Client: Which surface of Shewanella peptidase M15A does this minibinder cover?

Consultant: A patch of beta strands and the loops around them, mixing threonines, nonpolar side chains and charges of both signs. The structures and every effect on binding come from a model's predictions, not from measurement.

Client: The target sequence is: MINRDLKQHISQHFLFENLIICGETATPSKIANIPQQEETWSALQQLAVHLLDPIVEQFGSITLTYGFSSPELARAISKNKNPHIAPNLDQHASHELNSKGNLICPRLGAAVDFFVDAMPEQMDEVVLWIAKNLKFDRIYYYGKSRPLHISYGPEMNQFVQLMNTNQVTGRRTPGKRAIGDNALSLLKQLDY

The starting binder, our first baseline, is: MMTLEEAMEIASGFSPEVREVIREKFLRIAAEGSQEDGAEYFVYMYLMIRRLGEEEALRRLRR

In silico complex, binder last:
């Protein structure tokens, strides 16, 4: 553990501990979910300052369902018979390295999944506001009553991917995607 | 994937009023989408209730 008091503010509205929440870690595990790379903490701070704080200022409190996910914890969850969703290892792993010392996510940056507490079933309004008003790397949108995935990082692609549920199997599959101004146009069509 | 029964076991420490709202939301969201949607919304509710307390969480969930 790097000498960091997790009760301190990483940003105006968030503590360090808030960004390392992983809902899949509710089981009693000895595996700590603590960033091992200083760059991961810096990336989480950038995400909090540039995305999460503005979202809180616009909409009020939010609840993160996933933040940082260490590769060790993600592997343990994915192998376990626990009845919950395994975390995505892409930008949620941020700057962390695998056992061979290589980047797990070459895109770097950081990601969180969250709900806005005042309107957790109107996340379509939230995502539209974000796309109009904030600079971001990626958004994955799963529906009005699903957590919104956002990331901040070196690439800053303004990328949006809509995710569909296969109604027969329950599986998530990618739908339409877009970047930049096309991403905003795509999101304006969600209500239909 | 978490079932409603598993979710209600996890939520067993909450008041009966909160548990009833959790059950209702889980079932409605699962019916409108998928079982996965319901389970994921449960994870949200659980975390939010733990963070805000039951009184404040009920105000937000009952909108």
């Amino acid at each position: 553990m790097i000498n960091r008091d997790l009760k301190q503010h990483i940003s105006q509205h968030f503590l360090f501990e808030n960004l390392i929440i992983c809902g899949e870690t509710a089981t009693p595990s000895k595996i700590a979910n603590i960033p091992q790379q200083e760059e991961t903490w810096s990336a989480l701070q950038q995400l909090a300052v540039h995305l999460l704080d503005p979202i809180v200022e616009q909409f009020g409190s939010i609840t993160l369902t996933y933040g940082f996910s260490s590769p060790e914890l993600a592997r343990a969850i994915s192998k376990n018979k626990n009845p919950h969703i395994a975390p995505n290892l892409d930008q949620h792993a941020s700057h962390e390295l695998n056992s061979k010392g290589n980047l797990i996510c070459p895109r770097l940056g950081a990601a969180v999944d969250f709900f806005v507490d005042a309107m957790p079933e109107q996340m379509d309004e939230v995502v539209l506001w974000i796309a109009k008003n904030l600079k971001f790397d990626r958004i994955y949108y799963y529906g009005k009553s699903r957590p919104l995935h956002i990331s901040y990082g070196p690439e800053m692609n303004q990328f949006v991917q809509l995710m569909n549920t296969n109604q027969v199997t329950g599986r998530r599959t990618p739908g339409k995607r877009a970047i930049g101004d096309n991403a905003l146009s795509l999101l304006k069509q969600l209500d239909y | 994937m978490m079932t409603l029964e598993e979710a209600m076991e996890i939520a067993s420490g909450f008041s009966p009023e909160v548990r009833e709202v959790i059950r209702e939301k889980f079932l409605r969201i699962a019916a409108e989408g998928s079982q996965e949607d319901g389970a994921e919304y449960f994870v949200y509710m659980y975390l939010m209730i733990r963070r805000l307390g039951e009184e404040e969480a009920l105000r937000r969930l009952r909108r």

What does the replacement R63→Y do at the binder's tail?

Consultant: The arginine rests against target A118 and hydrogen bonds to its backbone. The variant underperforms in silico. Tyrosine finds no lasting partner, so losing that small anchor is the likely cost.

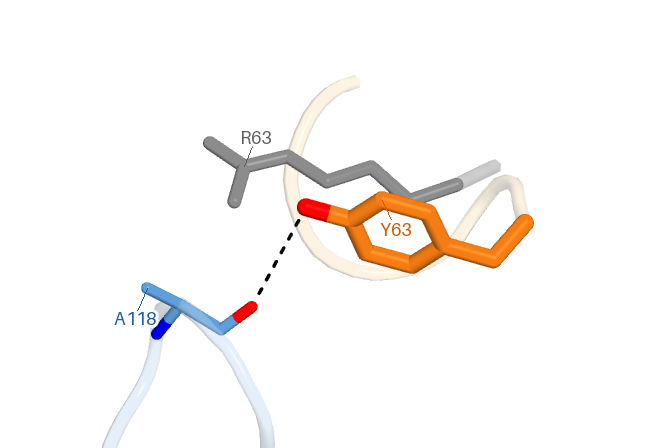
R63→Y near target A118, with the old side chain gray, the new one orange and target residues blue. Only one of the repeated predictions is pictured each time, with dashes for its possible hydrogen bonds; the text follows the consensus of the predictions, so the two can differ.

Client: What about M2→L with Y41→D?

Consultant: M2 touches target P83. Y41, on helix 3, lies against target F115, P120, E121 and S145 and hydrogen bonds to E121. The pair scores far below the baseline, and the model cannot place the binder reliably. I suspect the aspartate, which removes a broad ring and brings negative charge near E121, but it is not tested alone.

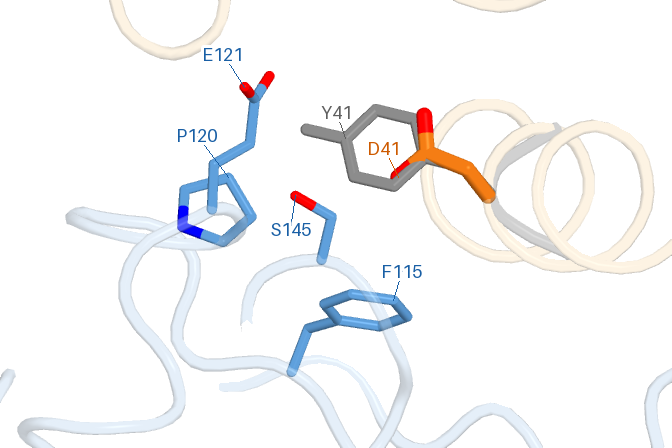
Y41→D overlaid on the baseline pose, with target F115, P120, E121 and S145.

Client: And R51→M with R60→M?

Consultant: R51 hydrogen bonds to target T63 and the I62 backbone and forms a salt bridge with D117, which R60 also touches. Binding is predicted to weaken sharply, with no dependable pose. Methionine offers neither charge nor a hydrogen bond donor, which may leave D117 poorly partnered.

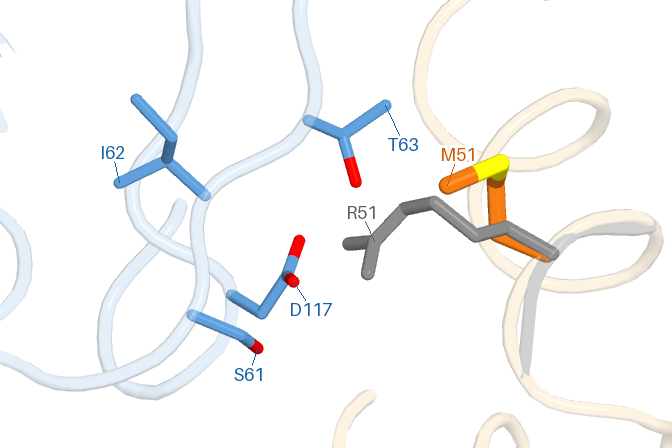
R51→M overlaid on the baseline pose, with target S61, I62, T63 and D117.

Client: How do I29→T and E36→Q fare?

Consultant: I29 only grazes target E121 and S145, and E36 grazes G170 and R172. This is a poorer predicted binder. T29 has no steady contact, while Q36 hydrogen bonds to target N82. Binder R28 loses its salt bridge to target E121, and two packing contacts go, suggesting that the new bonds come with a less favorable fit.

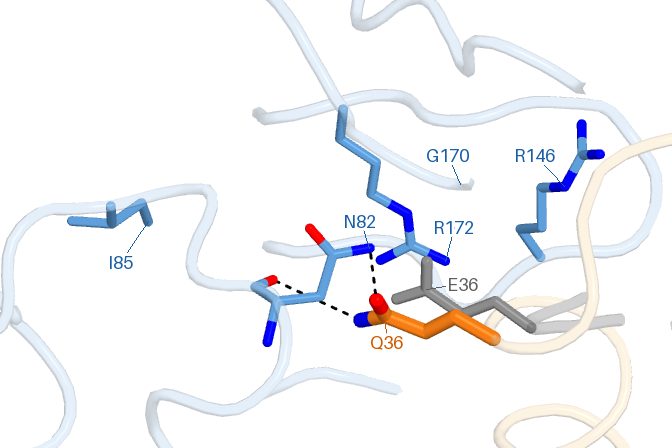
E36→Q with target N82, I85, R146, G170 and R172.

Client: What happens with M1→P and E40→Q?

Consultant: M1 has no steady partner. E40, on helix 3, touches target I85 and P147 and pairs with the charge of R146. The variant outperforms the baseline in silico and takes its place. P1 stays free, Q40 lies against R146, and binder I29 settles onto target E121 and S145, although binder E32 nears the like-charged E121. Better seating may outweigh the lost salt bridge, but neither replacement can take the credit alone.

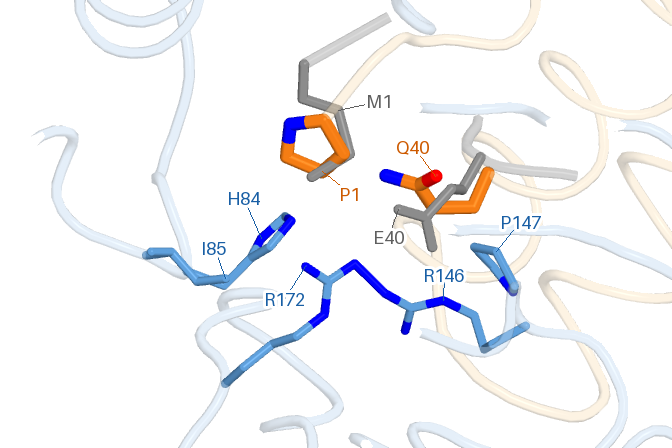
E40→Q and M1→P, with target H84, I85, R146, P147 and R172.

Client: With those carried forward, what does L52→F do?

Consultant: L52, on helix 3, only brushes target D117. The variant is much less likely to bind, by the model. F52 still only brushes D117, and the binder even gains some packing elsewhere, so the contacts do not explain the drop.

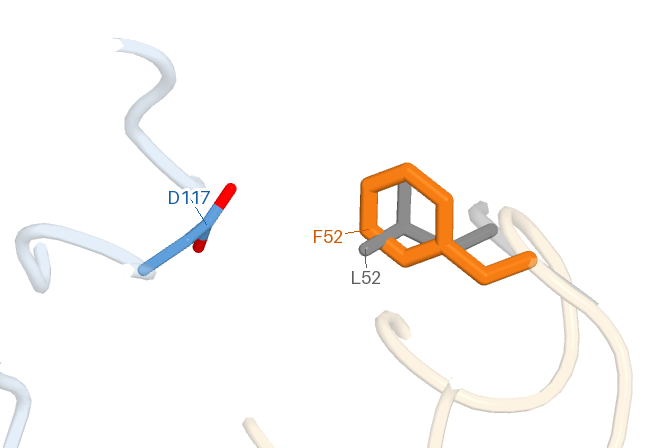
L52→F beside target D117.

Client: Suppose a round combines I29→A and R60→V?

Consultant: I29 now leans on target E121 and S145, and R60 on D117. Together the replacements score well below the baseline. V60 still touches D117, but A29 loses its contacts, and binder K25 and R28 both lose salt bridges to target E121. The smaller alanine may loosen helix 2, though valine could contribute.

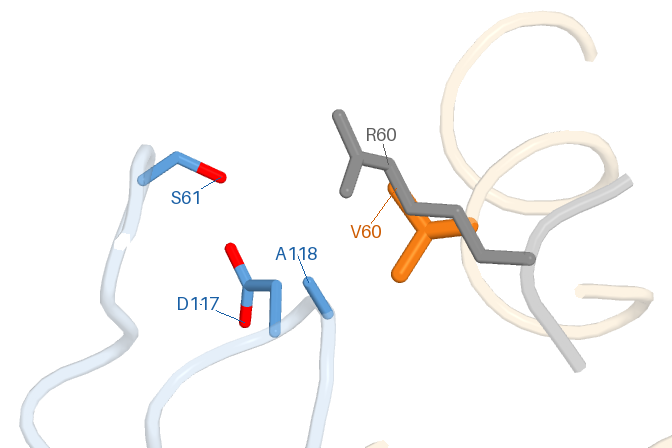
R60→V with target S61, D117 and A118.

Client: And V43→E?

Consultant: V43 sits against target G23 and T25. Predicted binding is about unchanged, and the baseline stays. E43 hydrogen bonds to target T25 and the E24 backbone and touches T65. Those bonds may merely repay the cost of drawing a charge out of water.

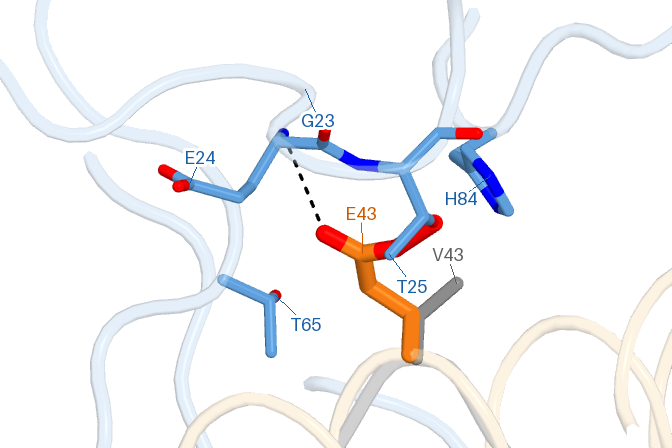
V43→E with target G23, E24, T25, T65 and H84.

Client: What about Y41→D together with R51→Q?

Consultant: Y41 covers the target patch around F115 and P120, while R51 bonds to I62, T63 and D117. The result is a far poorer predicted binder with no trustworthy pose. Removing both a ring and a salt bridge plausibly leaves helix 3 too little grip, though their shares cannot be separated.

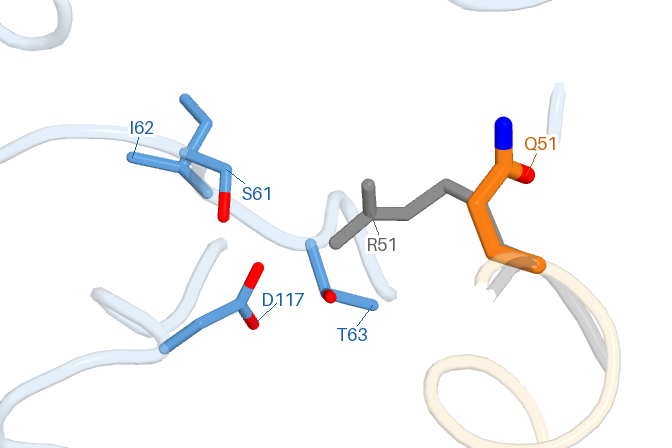
R51→Q overlaid on the baseline pose, with target S61, I62, T63 and D117.

Client: How does Y44→W do?

Consultant: Y44, midway along helix 3, contacts target T63, F115 and P120 and hydrogen bonds to D117. This replacement is predicted to strengthen binding, giving a new baseline. Tryptophan keeps all of that and also packs against D117. Binder R50 gains a salt bridge to target E24, while K25 loses its bridge to target E121. The larger ring probably fills the site better while still supplying a donor, its ring NH.

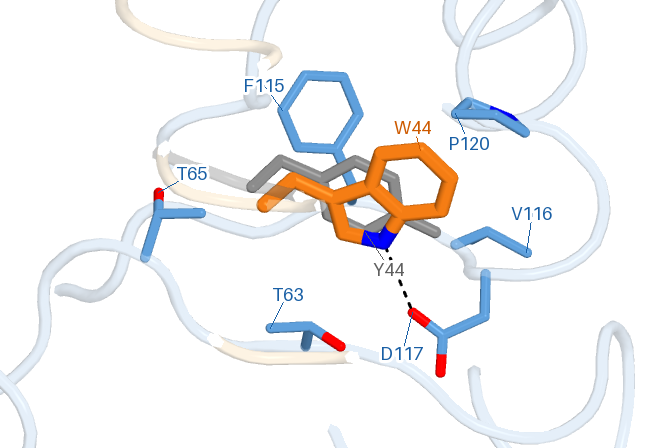
Y44→W with target T63, T65, F115, V116, D117 and P120.

Client: Keeping W44, what follows from P1→D and R50→E?

Consultant: P1 has no steady contact, and R50 pairs with target E24. The variant underperforms badly in silico. Neither new residue holds a partner, and binder I10 and Y46 leave target T25. Repulsion between E50 and target E24 may push that side away, although D1 is not ruled out.

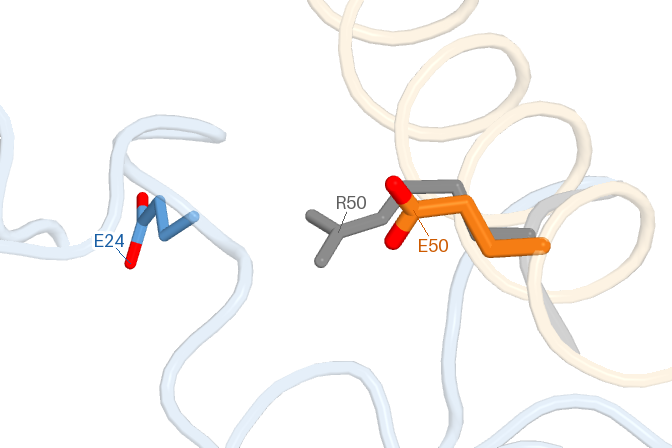
R50→E near target E24.

Client: And V43→I with M48→Q?

Consultant: V43 now rests on target T65, and M48 skims T63 and D117. The pair scores below the baseline. I43 keeps its contact and Q48 hydrogen bonds to both T63 and D117, but binder L47 leaves target T65 and R50 loses its salt bridge. The new bonds apparently do not cover those losses.

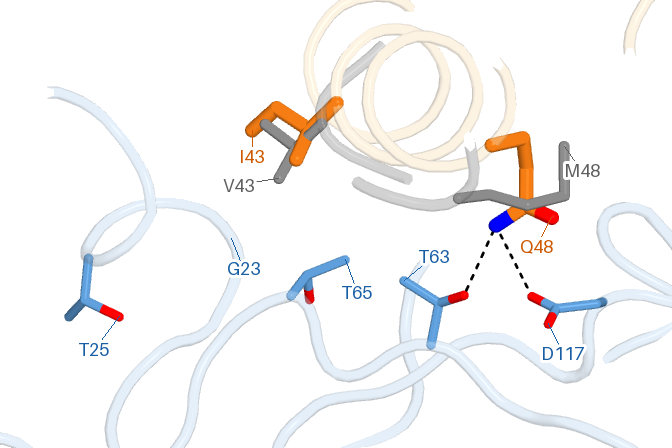
M48→Q and V43→I with target G23, T25, T63, T65 and D117.

Client: What do Q40→N and R50→P do?

Consultant: Q40 lies against target R146 and P147, and R50 pairs with E24. By the model, binding becomes far less likely, and the pose is uncertain. Asparagine has less reach, and proline both removes the charge and tends to break helices, so either could disturb helix 3.

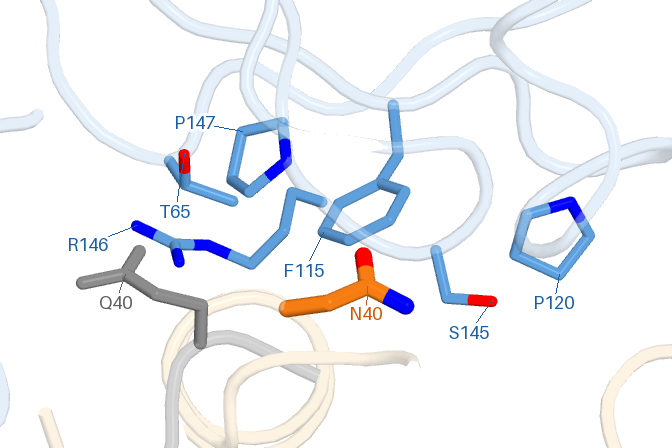
Q40→N overlaid on the baseline pose, with target T65, F115, P120, S145, R146 and P147.

Client: How about D37→E?

Consultant: D37, early in helix 3, packs against target R146 and forms a salt bridge with it. This one replacement is predicted to weaken binding greatly. E37 still touches R146 but loses the bridge, and binder G33 and S34 let go of target Q167. The charge is the same, so the extra carbon probably spoils the geometry.

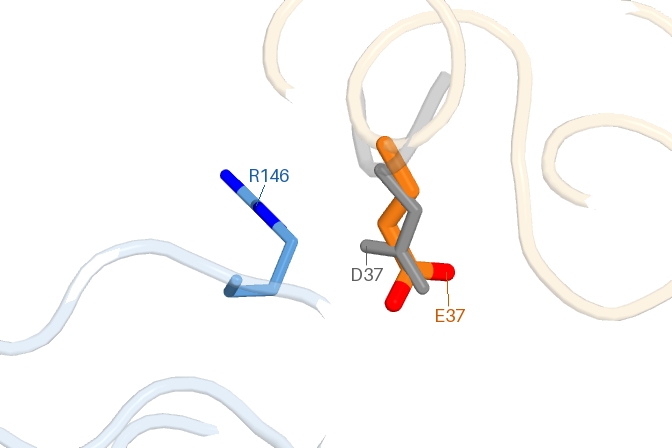
D37→E beside target R146.

Client: What of E6→Q with Y41→L?

Consultant: E6 has no regular partner, while Y41 contacts target F115, P120 and E121, hydrogen bonding to the last. The variant underperforms the baseline in silico. Q6 stays free, L41 retains only F115, and binder R50 loses its salt bridge. Leucine lacks tyrosine's reach and hydroxyl, the likelier cause, though the round does not isolate it.

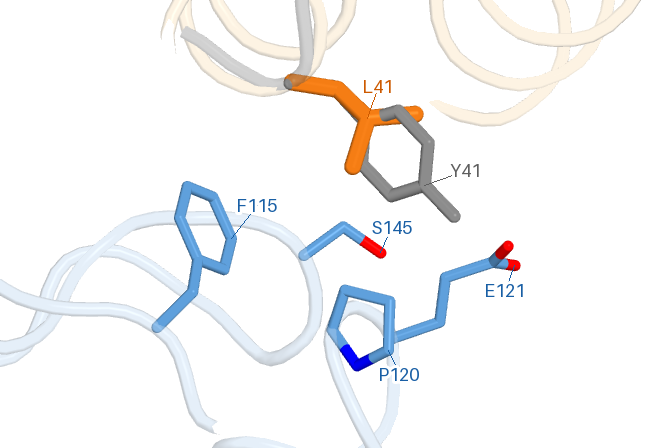
Y41→L with target F115, P120, E121 and S145.

Client: And R28→N with R50→F?

Consultant: These arginines form salt bridges, R28 with target E121 and R50 with target E24. The design scores far below the baseline and has no reliable placement. Losing positive partners for acids on both flanks of the site is a plausible reason.

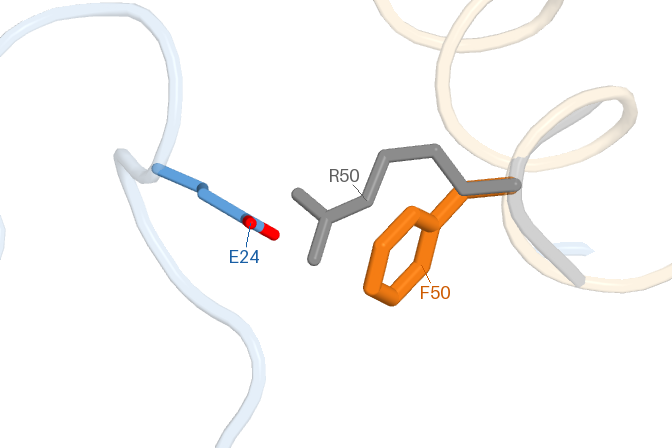
R50→F overlaid on the baseline pose, near target E24.

Client: What does R60→H do?

Consultant: R60, on helix 4, now makes only glancing contact with target S61 and D117. The variant scores about level with the baseline and is not adopted. H60 touches D117 and hydrogen bonds to its backbone, while binder G33 loses its bond to target Q167 and L47 leaves target T63. Gains and losses seem to cancel, so arginine looks dispensable here.

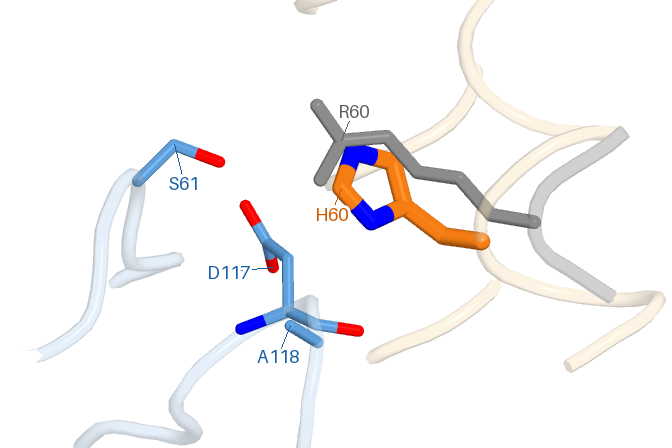
R60→H with target S61, D117 and A118.

Client: And I29→Q with L47→H?

Consultant: I29 touches target E121, and L47 nestles among target I21, T63 and T65. This is a much poorer predicted binder, without a credible pose. Both replacements put polar groups where nonpolar side chains pack, which may be costly in either place.

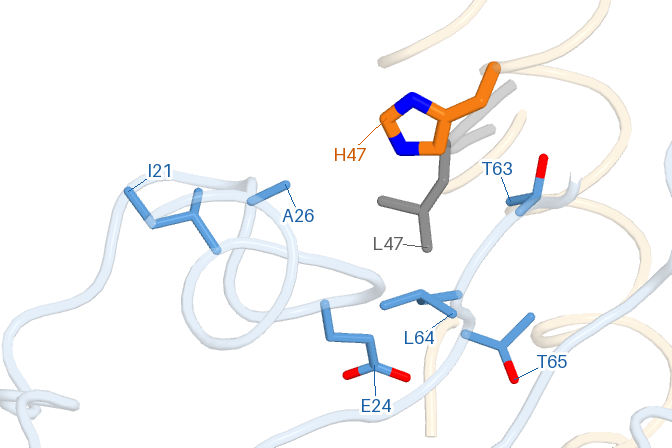
L47→H overlaid on the baseline pose, with target I21, E24, A26, T63, L64 and T65.

Client: Which design comes out best overall?

Consultant: The one carrying M1→P, E40→Q and Y44→W, which far outperforms the start in silico and has a confidently modelled interface. Its sequence is: PMTLEEAMEIASGFSPEVREVIREKFLRIAAEGSQEDGAQYFVWMYLMIRRLGEEEALRRLRR

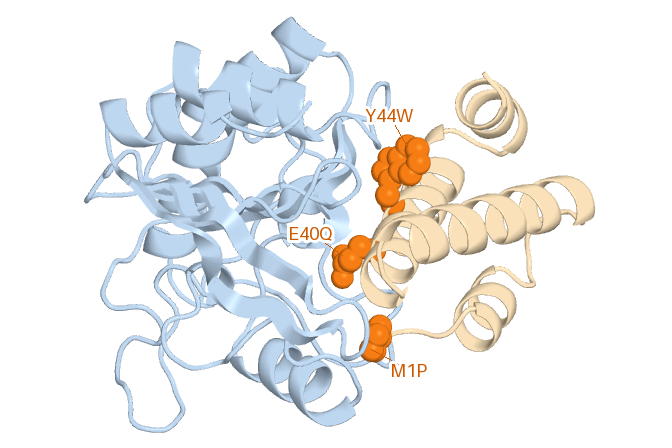
The final complex, with the target pale blue, the binder pale orange and side chains that differ from the start as orange spheres.

Client: So what does this target want from a binder?

Consultant: The predictions favor a helix with two aromatic hydrogen bond donors over target F115 and P120: tyrosine at binder position 41, bonding to E121, and tryptophan at 44, bonding to D117. Beside them, they favor leucine at 47 against target I21, T63 and T65. Facing target R146, they favor the short aspartate at 37 and glutamine at 40, though the glutamine arrives together with P1.

Around that core, they favor arginines at binder 28, 50 and 51, meeting target E121, E24 and D117, and isoleucine at 29. The evidence for these, and for 41 and 47, comes from paired replacements, so it is less firm than that for 37 and 44. Glutamate at 43 and histidine at 60 are tolerated.

The predictions argue against lengthening D37, placing phenylalanine at 52 or tyrosine at 63, shrinking Y41, and stripping positive charge from opposite the target's acids. Nor do they reward extra hydrogen bonds for their own sake, since the variants with Q36, E43, Q48 and H60 all add some without improving predicted binding.